Biochemist: The target is a bacterial DUF370 domain-containing protein: MFLHIGGDYMVFTKDIVAIIDMERSTVSQDTRNFLKTSEEEGFIVNVDENELPKSIIITQGKYSNKVYLSPISTTTLYKRFMKKE

The starting antibody Fv, numbered sequentially along each chain, is: VH: DVQLQESGPSLVKPSQTLSLTCSVTGDSIKNKLWSWIRKFPGNRLEYMGFVLSGDLTGYNPSLKSRISITRDTSKNQYYLDLNSVTTEDTATYYCANTHNGYWGQGTLVTVSA VL: DIVLTQSPATLSVTPGNSVSLSCRASQSITGALHWYQQKSHESPRLLIKYASILLSGIPSRFSGSGSGTDFTLSINSVETEDFGMYFCQQLFGLHFTFGGGTKLEIK

Folding the sequences together gives this model.
């Protein structure tokens, strides 16, 4: 099962660890440090560089893990996620 | 069959560093999120933090100044260091991959003079 | 900080009856809530992901519902093996907070 997270990006639902709200959570120091470290370590995938991100999707997987910045709200992503189950 | 096992001291003195090891068998720790969680007397759970592949971490803000979670992929282990402990750090400590529902058995650590 | 408030703190029930456990979030967390069971001297066991997704191997008498701020874990026809602690956990913010727990005990 795949979840569309914007642009041409799809992720396996089984690999999704968390879908984090980026609006209020991106102002917290912990979220900023997480994103900074993710970028420095090369984990960031910016789904649409022309849009302000609304969510952070943390994934884990057999071959790699990535932290996606998505222009799609957590509300919309969870609605999509729940319909796939 | 994925198994997690905590190991480390059961007694630590105040102001010292609590150091725990989680040994993982049945799966590689690469590319997965590994957590430390503790249960206080009185049955309250606290999420302490995680480490993800590439040593990316996320820590509970109340612990951020004194917590470190690291890993050694060659030993398939990950670690908790909690500095400057007090008696309020007495708890049962669990290592876990909560996404897949895997937990260690827990290890009781008592902080006492 | 997102605070999860579980109620009641203790719920006494006769086996065979059905119960509902409440978890309320201090802000909307959409559906980003997990439910755990912890029996005495055992590690927590994940029951439900994302408010309503029952994990494989968990009895079908368990179900979850809710979104936003109000979430419910329901146990239809409680069995003696179900007694213990129940915790909710949010994954909406990076600090994956647990609720304070509900103790389910025999009446």
């Amino acid at each position: 099962m795949f979840l569309h997270i914007g642009g041409d990006y799809m992720v396996f639902t089984k690999d999704i660890v968390a879908i984090i709200d980026m609006e209020r959570s991106t102002v917290s120091q912990d979220t900023r440090n997480f994103l900074k470290t993710s970028e420095e370590e090369g984990f960031i995938v910016n789904v649409d560089e022309n849009e302000l991100p609304k969510s952070i999707i943390i994934t884990q997987g057999k071959y790699s893990n990535k932290v996606y910045l998505s222009p799609i709200s957590t509300t919309t992503l969870y609605k999509r996620f729940m319909k796939k189950e | 069959d994925v198994q997690l096992q905590e190991s480390g001291p059961s007694l630590v003195k105040p102001s010292q560093t609590l150091s725990l090891t989680c040994s993982v068998t049945g799966d590689s720790i690469k590319n997965k999120l590994w957590s430390w969680i503790r249960k206080f007397p009185g049955n309250r759970l606290e999420y302490m933090g995680f480490v993800l592949s590439g040593d990316l971490t996320g820590y509970n803000p109340s612990l951020k100044s004194r917590i470190s979670i690291t890993r050694d992929t060659s030993k398939n282990q990950y670690y908790l260091d909690l500095n400057s402990v007090t008696t309020e750090d007495t708890a049962t400590y669990y290592c876990a991959n909560t996404h897949n529902g895997y937990w260690g058995q827990g290890t009781l650590v008592t902080v006492s003079a | 900080d997102i605070v999860l408030t579980q109620s009641p703190a203790t719920l006494s029930v006769t086996p065979g009856n059905s119960v509902s456990l409440s978890c309320r979030a201090s802000q909307s967390i959409t559906g980003a809530l997990h439910w755990y069971q912890q029996k005495s001297h055992e590690s927590p066991r994940l029951l439900i992901k994302y408010a309503s997704i029952l994990l494989s191997g968990i009895p079908s008498r368990f179900s979850g519902s809710g979104s936003g701020t109000d979430f419910t874990l329901s146990i239809n026809s409680v069995e003696t093996e179900d007694f213990g602690m129940y915790f909710c956990q949010q994954l909406f913010g990076l600090h994956f907070t647990f609720g304070g727990g509900t103790k389910l005990e025999i009446k």

Structural biologist: All structures and binding outcomes here are computed, not measured.

Biochemist: Is light F92Q predicted to strengthen or weaken binding?

Structural biologist: Neither; predicted binding stays about the same, so the start remains our working design. In CDR-L3, phenylalanine lies against target D21 and T74, with a backbone hydrogen bond to D21. Glutamine keeps only the D21 packing, but a new bond from the light S28 backbone to target R24 may compensate.

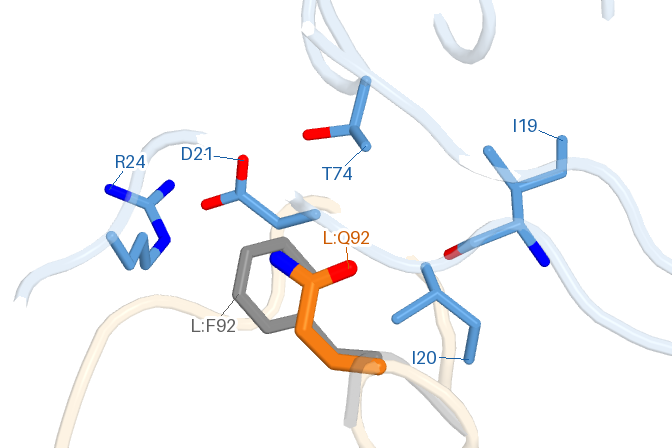
Light F92Q near target D21, R24 and T74, with the old side chain gray, the new orange and target residues blue. Here and below, any dashes link polar atoms that lie close in one sampled model; some don't hold up in repeat predictions, and the text doesn't count them.

Biochemist: Evaluate heavy S53R: better binder, worse, or equivalent?

Structural biologist: Worse, as modelled. This CDR-H2 serine only grazes target F43 and N65. Arginine rests against both, plus K66, and hydrogen-bonds to the target backbone. However, heavy N31 loses its backbone bond to target G61, and heavy L52 leaves target N65, suggesting that the long side chain displaces useful contacts.

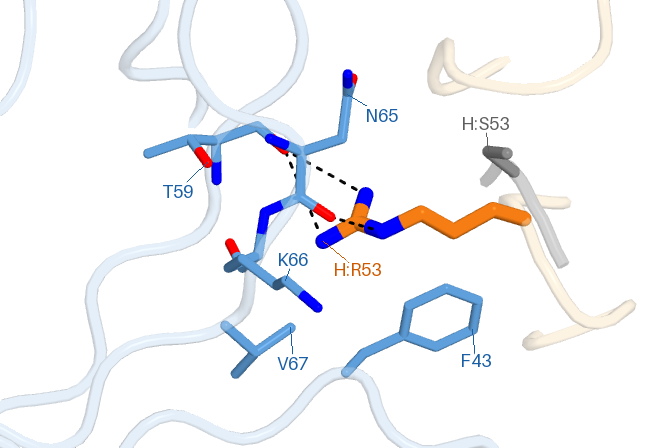
Heavy S53R among target F43, T59, N65 and K66.

Biochemist: After heavy S53G + heavy Y59G + light Y50T, how well does it bind?

Structural biologist: Less well, by prediction. Both heavy positions have only marginal contacts to lose. In CDR-L2, tyrosine meets target Y78 and F81 and hydrogen-bonds to the I16 backbone; threonine retains only F81. Light F92 also loses its bond to target D21. The missing ring is a plausible cause, though this step cannot isolate it.

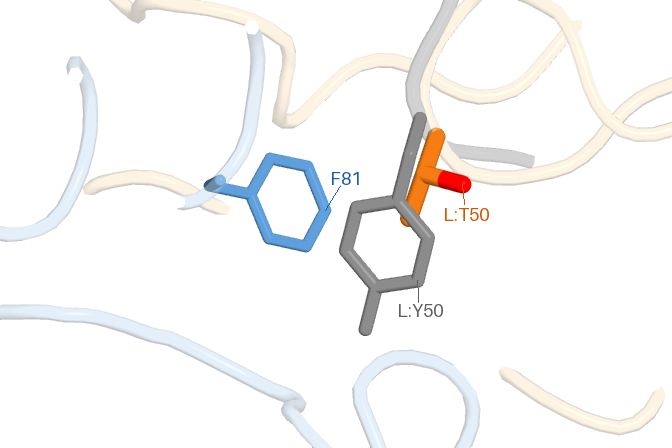
Light Y50T beside target F81, with the old binder superimposed on the new pose.

Biochemist: Could you help me understand how heavy K30S affects recognition?

Structural biologist: Predicted recognition looks essentially the same. Neither residue at this CDR-H1 position holds a lasting target contact, and the replacement is not kept.

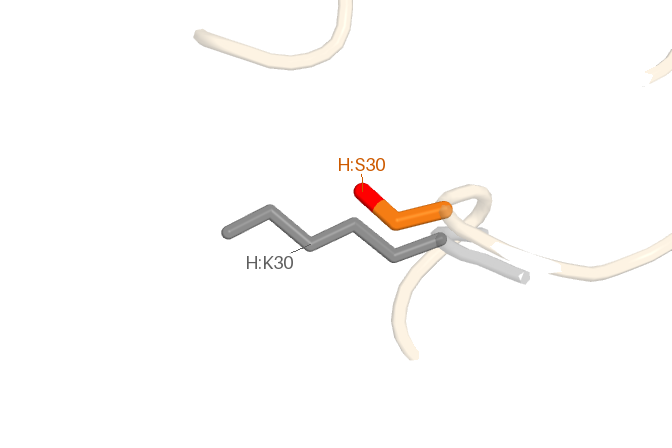
Heavy K30S, with no target residue near enough to draw.

Biochemist: Should heavy D55N + light H95P strengthen or weaken binding?

Structural biologist: The pair is predicted to strengthen it, and enters the working design. Proline in CDR-L3 reaches target D30, where histidine has no stable contact; heavy 55 stays off the target either way. Heavy N31 gains a hydrogen bond to target N65, and some packing is exchanged elsewhere. Proline may stiffen its loop helpfully, but neither replacement can be credited alone.

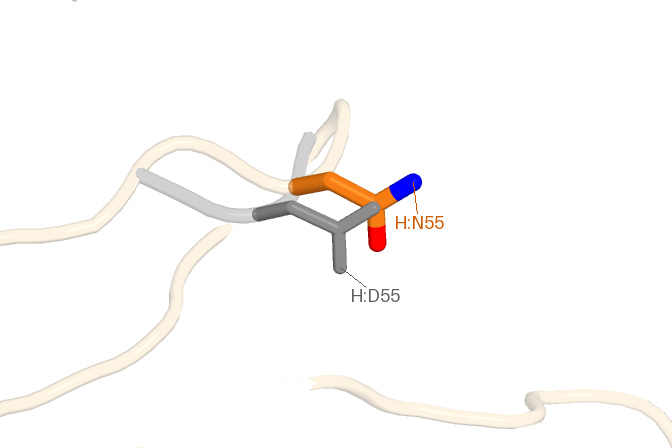
Heavy D55N, with no target residue within drawing range.

Biochemist: Is heavy G54W better, worse, or equivalent?

Structural biologist: A far worse binder, in the prediction. This CDR-H2 glycine skims target E41 and F43. Tryptophan settles against F43, but the pose shifts and heavy N31 loses its bond to target N65. The loop probably lacks room for such bulk.

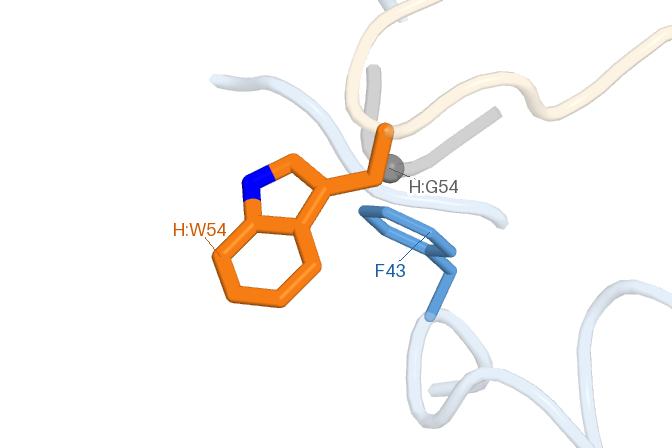
Heavy G54W beside target F43.

Biochemist: How well does it bind after light A32M?

Structural biologist: About as well as before is the prediction, so alanine stays. Methionine gives this otherwise idle CDR-L1 position contacts with target A18 and I19. Losses elsewhere, including light Y50 against target Y78, may cancel the gain.

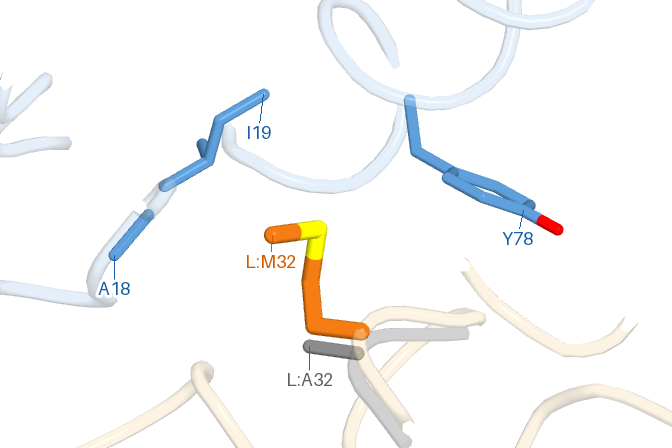
Light A32M near target A18, I19 and Y78.

Biochemist: I wonder what light Y50V does to recognition.

Structural biologist: Predicted recognition suffers badly. Tyrosine lies against the target's helical Y78 and F81, whereas with valine the antibody cannot be placed reliably. A short, branched side chain presumably cannot cover that aromatic patch.

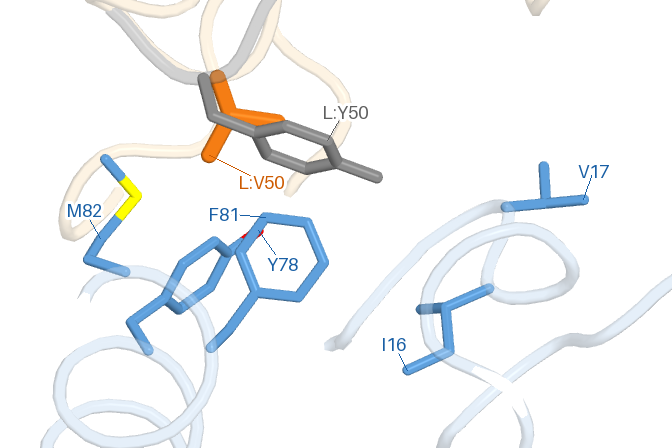
Light Y50V overlaid on the earlier pose, near target I16, Y78 and F81.

Biochemist: Would heavy G54L + heavy T57I + light S28D strengthen or weaken binding?

Structural biologist: They are predicted to weaken it. Leucine meets target F43, isoleucine gives up threonine's faint contacts, and light 28 has no lasting contact either way. Heavy N31 again loses its bond to target N65. The echo of G54W suggests crowding at heavy 54, without excluding the other replacements.

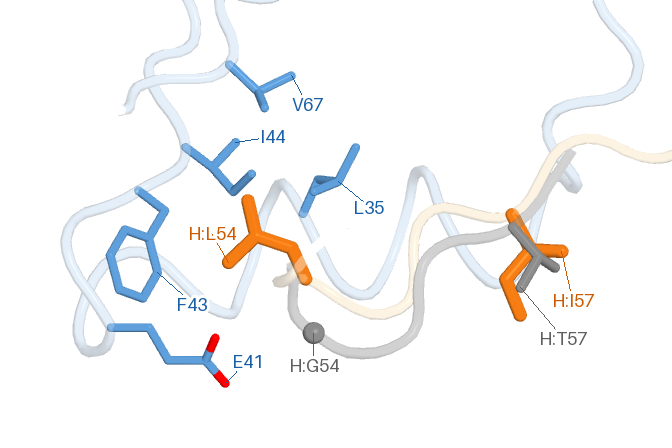
Heavy G54L + heavy T57I near target E41 and F43, with the old binder fitted onto the new pose.

Biochemist: Evaluate light S52D + light F92V: better, worse, or equivalent?

Structural biologist: Far worse, as computed. Aspartate loses serine's slight touch on target M82. Valine contacts target Y78 instead of D21 and T74, giving up the backbone bond. The antibody shifts, and even heavy N31 loses its bond to target G61. Either replacement could be responsible.

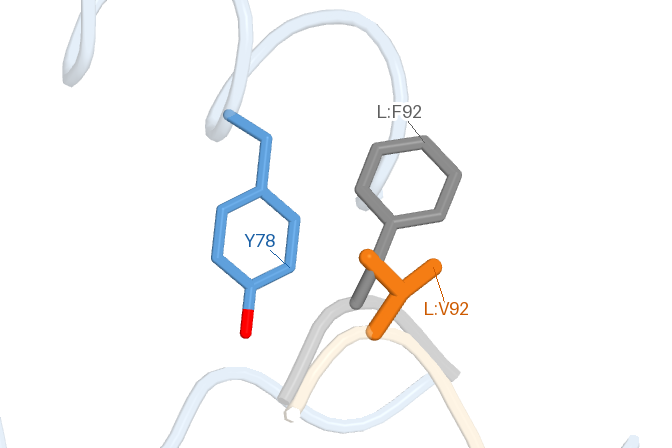
Light F92V beside target Y78, with the old binder superimposed on the new pose.

Biochemist: After light L94R, how well does it bind?

Structural biologist: It is expected to bind much less well. This CDR-L3 leucine nestles among target I20, D30, T31 and F34, its backbone bonded to target S28. Arginine yields no dependable arrangement, probably because a long, charged side chain fits poorly into this partly hydrophobic site.

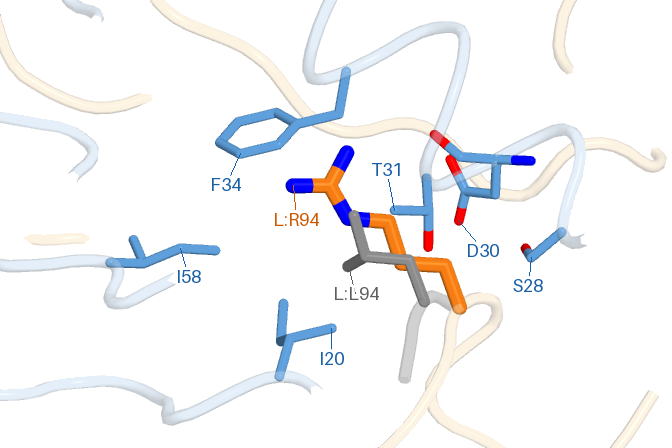
Light L94R overlaid on the earlier pose, among target I20, D30, T31 and F34.

Biochemist: Help me understand recognition with heavy K32Q + heavy L56I + light Y50G.

Structural biologist: Modelled recognition suffers greatly. Glutamine preserves lysine's contact with target Q60. But isoleucine in CDR-H2 loses leucine's hold on target F34, T37, S38 and F43, and glycine abandons target Y78 and F81. Uncovering both hydrophobic patches is the likely cost, though the shares are unknown.

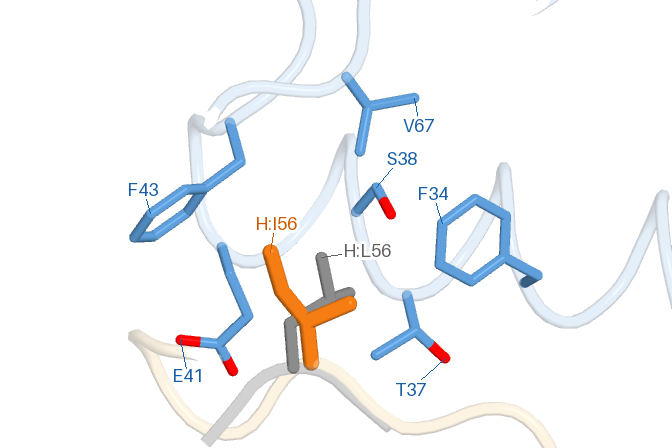
Heavy L56I near target F34, T37, S38 and F43.

Biochemist: Is light S52N expected to strengthen or weaken binding?

Structural biologist: It is predicted to weaken it. Both residues merely brush target M82 from CDR-L2, so local contacts do not explain this. Farther away, light L94 loses packing against target I20 and T31.

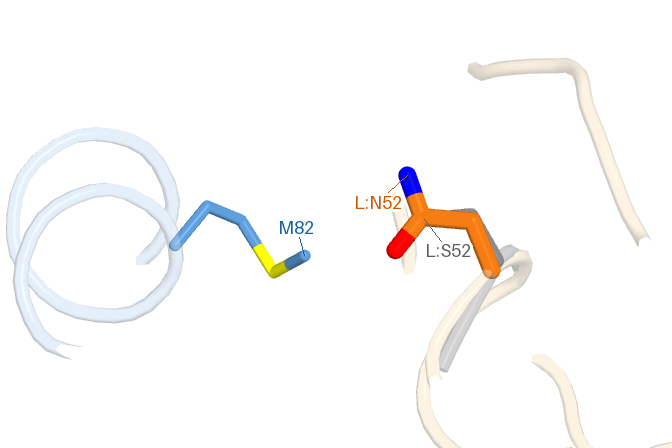
Light S52N beside target M82.

Biochemist: Does heavy G58S make a better, worse, or equivalent binder?

Structural biologist: A better one, by prediction, and it joins the working design. Glycine in CDR-H2 grazes target D30 and F34, and serine grazes only F34, so the contacts leave the gain unexplained.

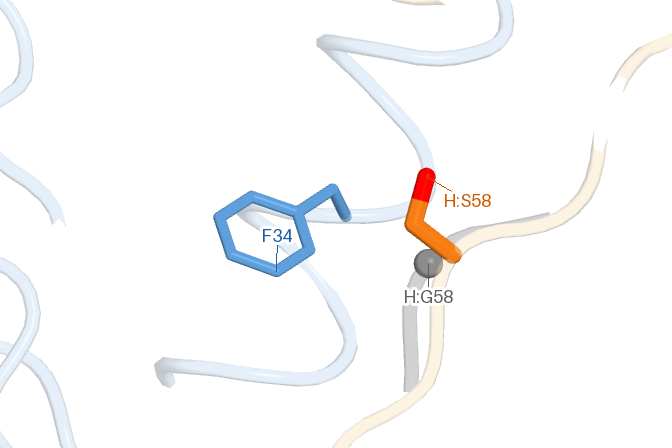
Heavy G58S beside target F34.

Biochemist: How well does it bind after heavy S53A?

Structural biologist: About as well as before, as modelled, so serine stays. Alanine trades a hydrogen bond to target N65 for nonpolar contact with target F43, apparently an even exchange.

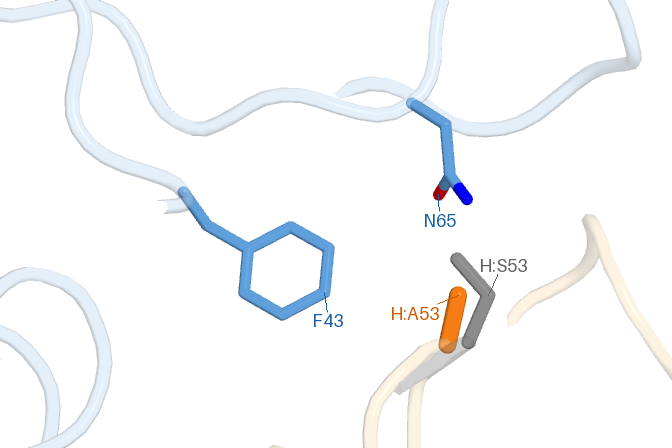
Heavy S53A near target F43 and N65.

Biochemist: I wonder how heavy K32G + heavy S53A + heavy H99F affects recognition.

Structural biologist: Predicted recognition suffers. Histidine in CDR-H3 hydrogen-bonds to the target backbone at K14 and I16; phenylalanine, lacking ring nitrogens, keeps only contact with target V17. Glycine largely releases target Q60. Alanine's backbone gains a bond to Q60, but heavy L33 loses its own. These polar losses probably matter, though no single replacement can be blamed.

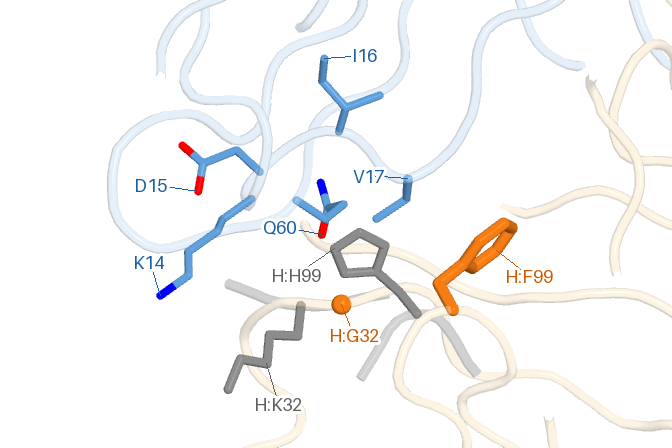
Heavy H99F + heavy K32G near target K14, I16, V17 and Q60.

Biochemist: Should heavy S53A + heavy S58N + light F92Q strengthen or weaken binding?

Structural biologist: They are predicted to strengthen it, and all enter the working design. Where serine hardly reaches target F34, asparagine rests against it and hydrogen-bonds to target D30. Alanine swaps serine's bond for packing against target F43 and N65. Glutamine now preserves phenylalanine's contacts and adds a hydrogen bond to target T74. S53A and F92Q are each neutral in earlier steps, which points toward asparagine or a combined effect.

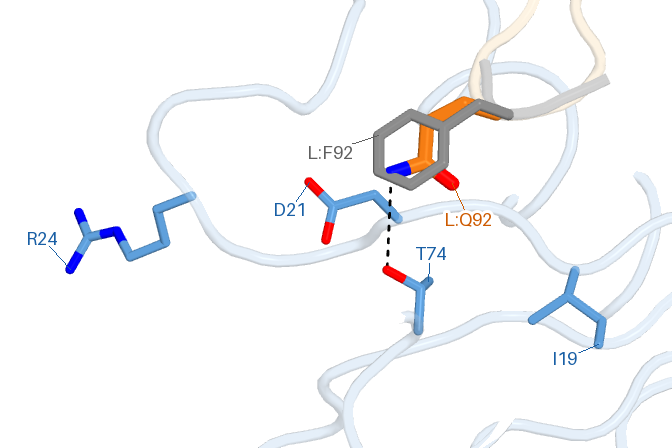
Light F92Q near target I19, D21, R24 and T74.

Biochemist: Evaluate heavy N58R: better, worse, or equivalent?

Structural biologist: Far worse, as predicted. Asparagine's fit against target D30 and F34 gives way to a complex with no trustworthy placement. Although arginine could pair with aspartate, it is probably too long here.

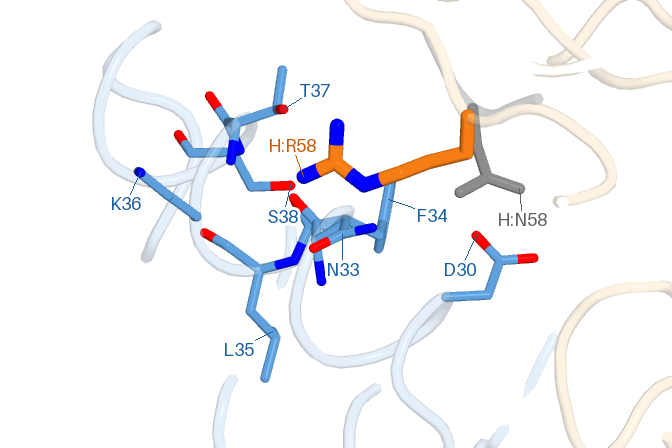
Heavy N58R overlaid on the earlier pose, near target D30, F34 and T37.

Biochemist: Which design is best overall?

Structural biologist: The working design with heavy S53A + heavy D55N + heavy G58N + light F92Q + light H95P, predicted to bind far better than the start, with a confidently modelled interface: VH: DVQLQESGPSLVKPSQTLSLTCSVTGDSIKNKLWSWIRKFPGNRLEYMGFVLAGNLTNYNPSLKSRISITRDTSKNQYYLDLNSVTTEDTATYYCANTHNGYWGQGTLVTVSA VL: DIVLTQSPATLSVTPGNSVSLSCRASQSITGALHWYQQKSHESPRLLIKYASILLSGIPSRFSGSGSGTDFTLSINSVETEDFGMYFCQQLQGLPFTFGGGTKLEIK

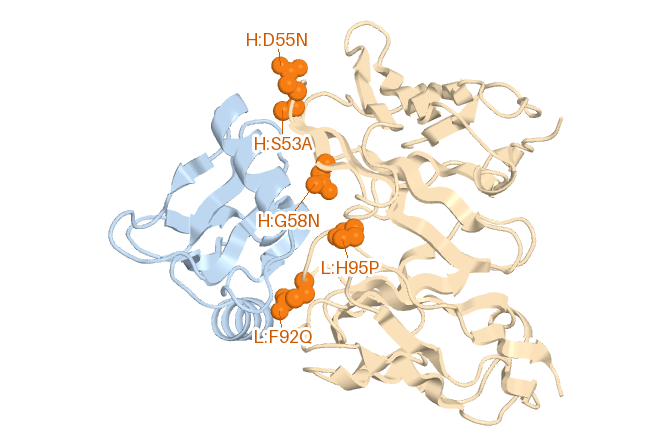
The final complex, with the target pale blue, the binder pale orange and side chains differing from the start as orange spheres.

Biochemist: What does this target want from a binder?

Structural biologist: The predictions favor hydrophobic cover: tyrosine at light 50 by target Y78 and F81, and leucines at light 94 and probably heavy 56 around target F34. They also favor keeping the hydrogen bonds to the target backbone from heavy N31, heavy H99 and light 92, where glutamine or phenylalanine serves. Near target D30, heavy N58 and light P95 belong to the favored combinations.

They disfavor bulk at heavy 53 and 54, arginine at heavy 58 or light 94, smaller residues at light 50, and asparagine at light 52. Added contacts seem to help little when they dislodge existing ones.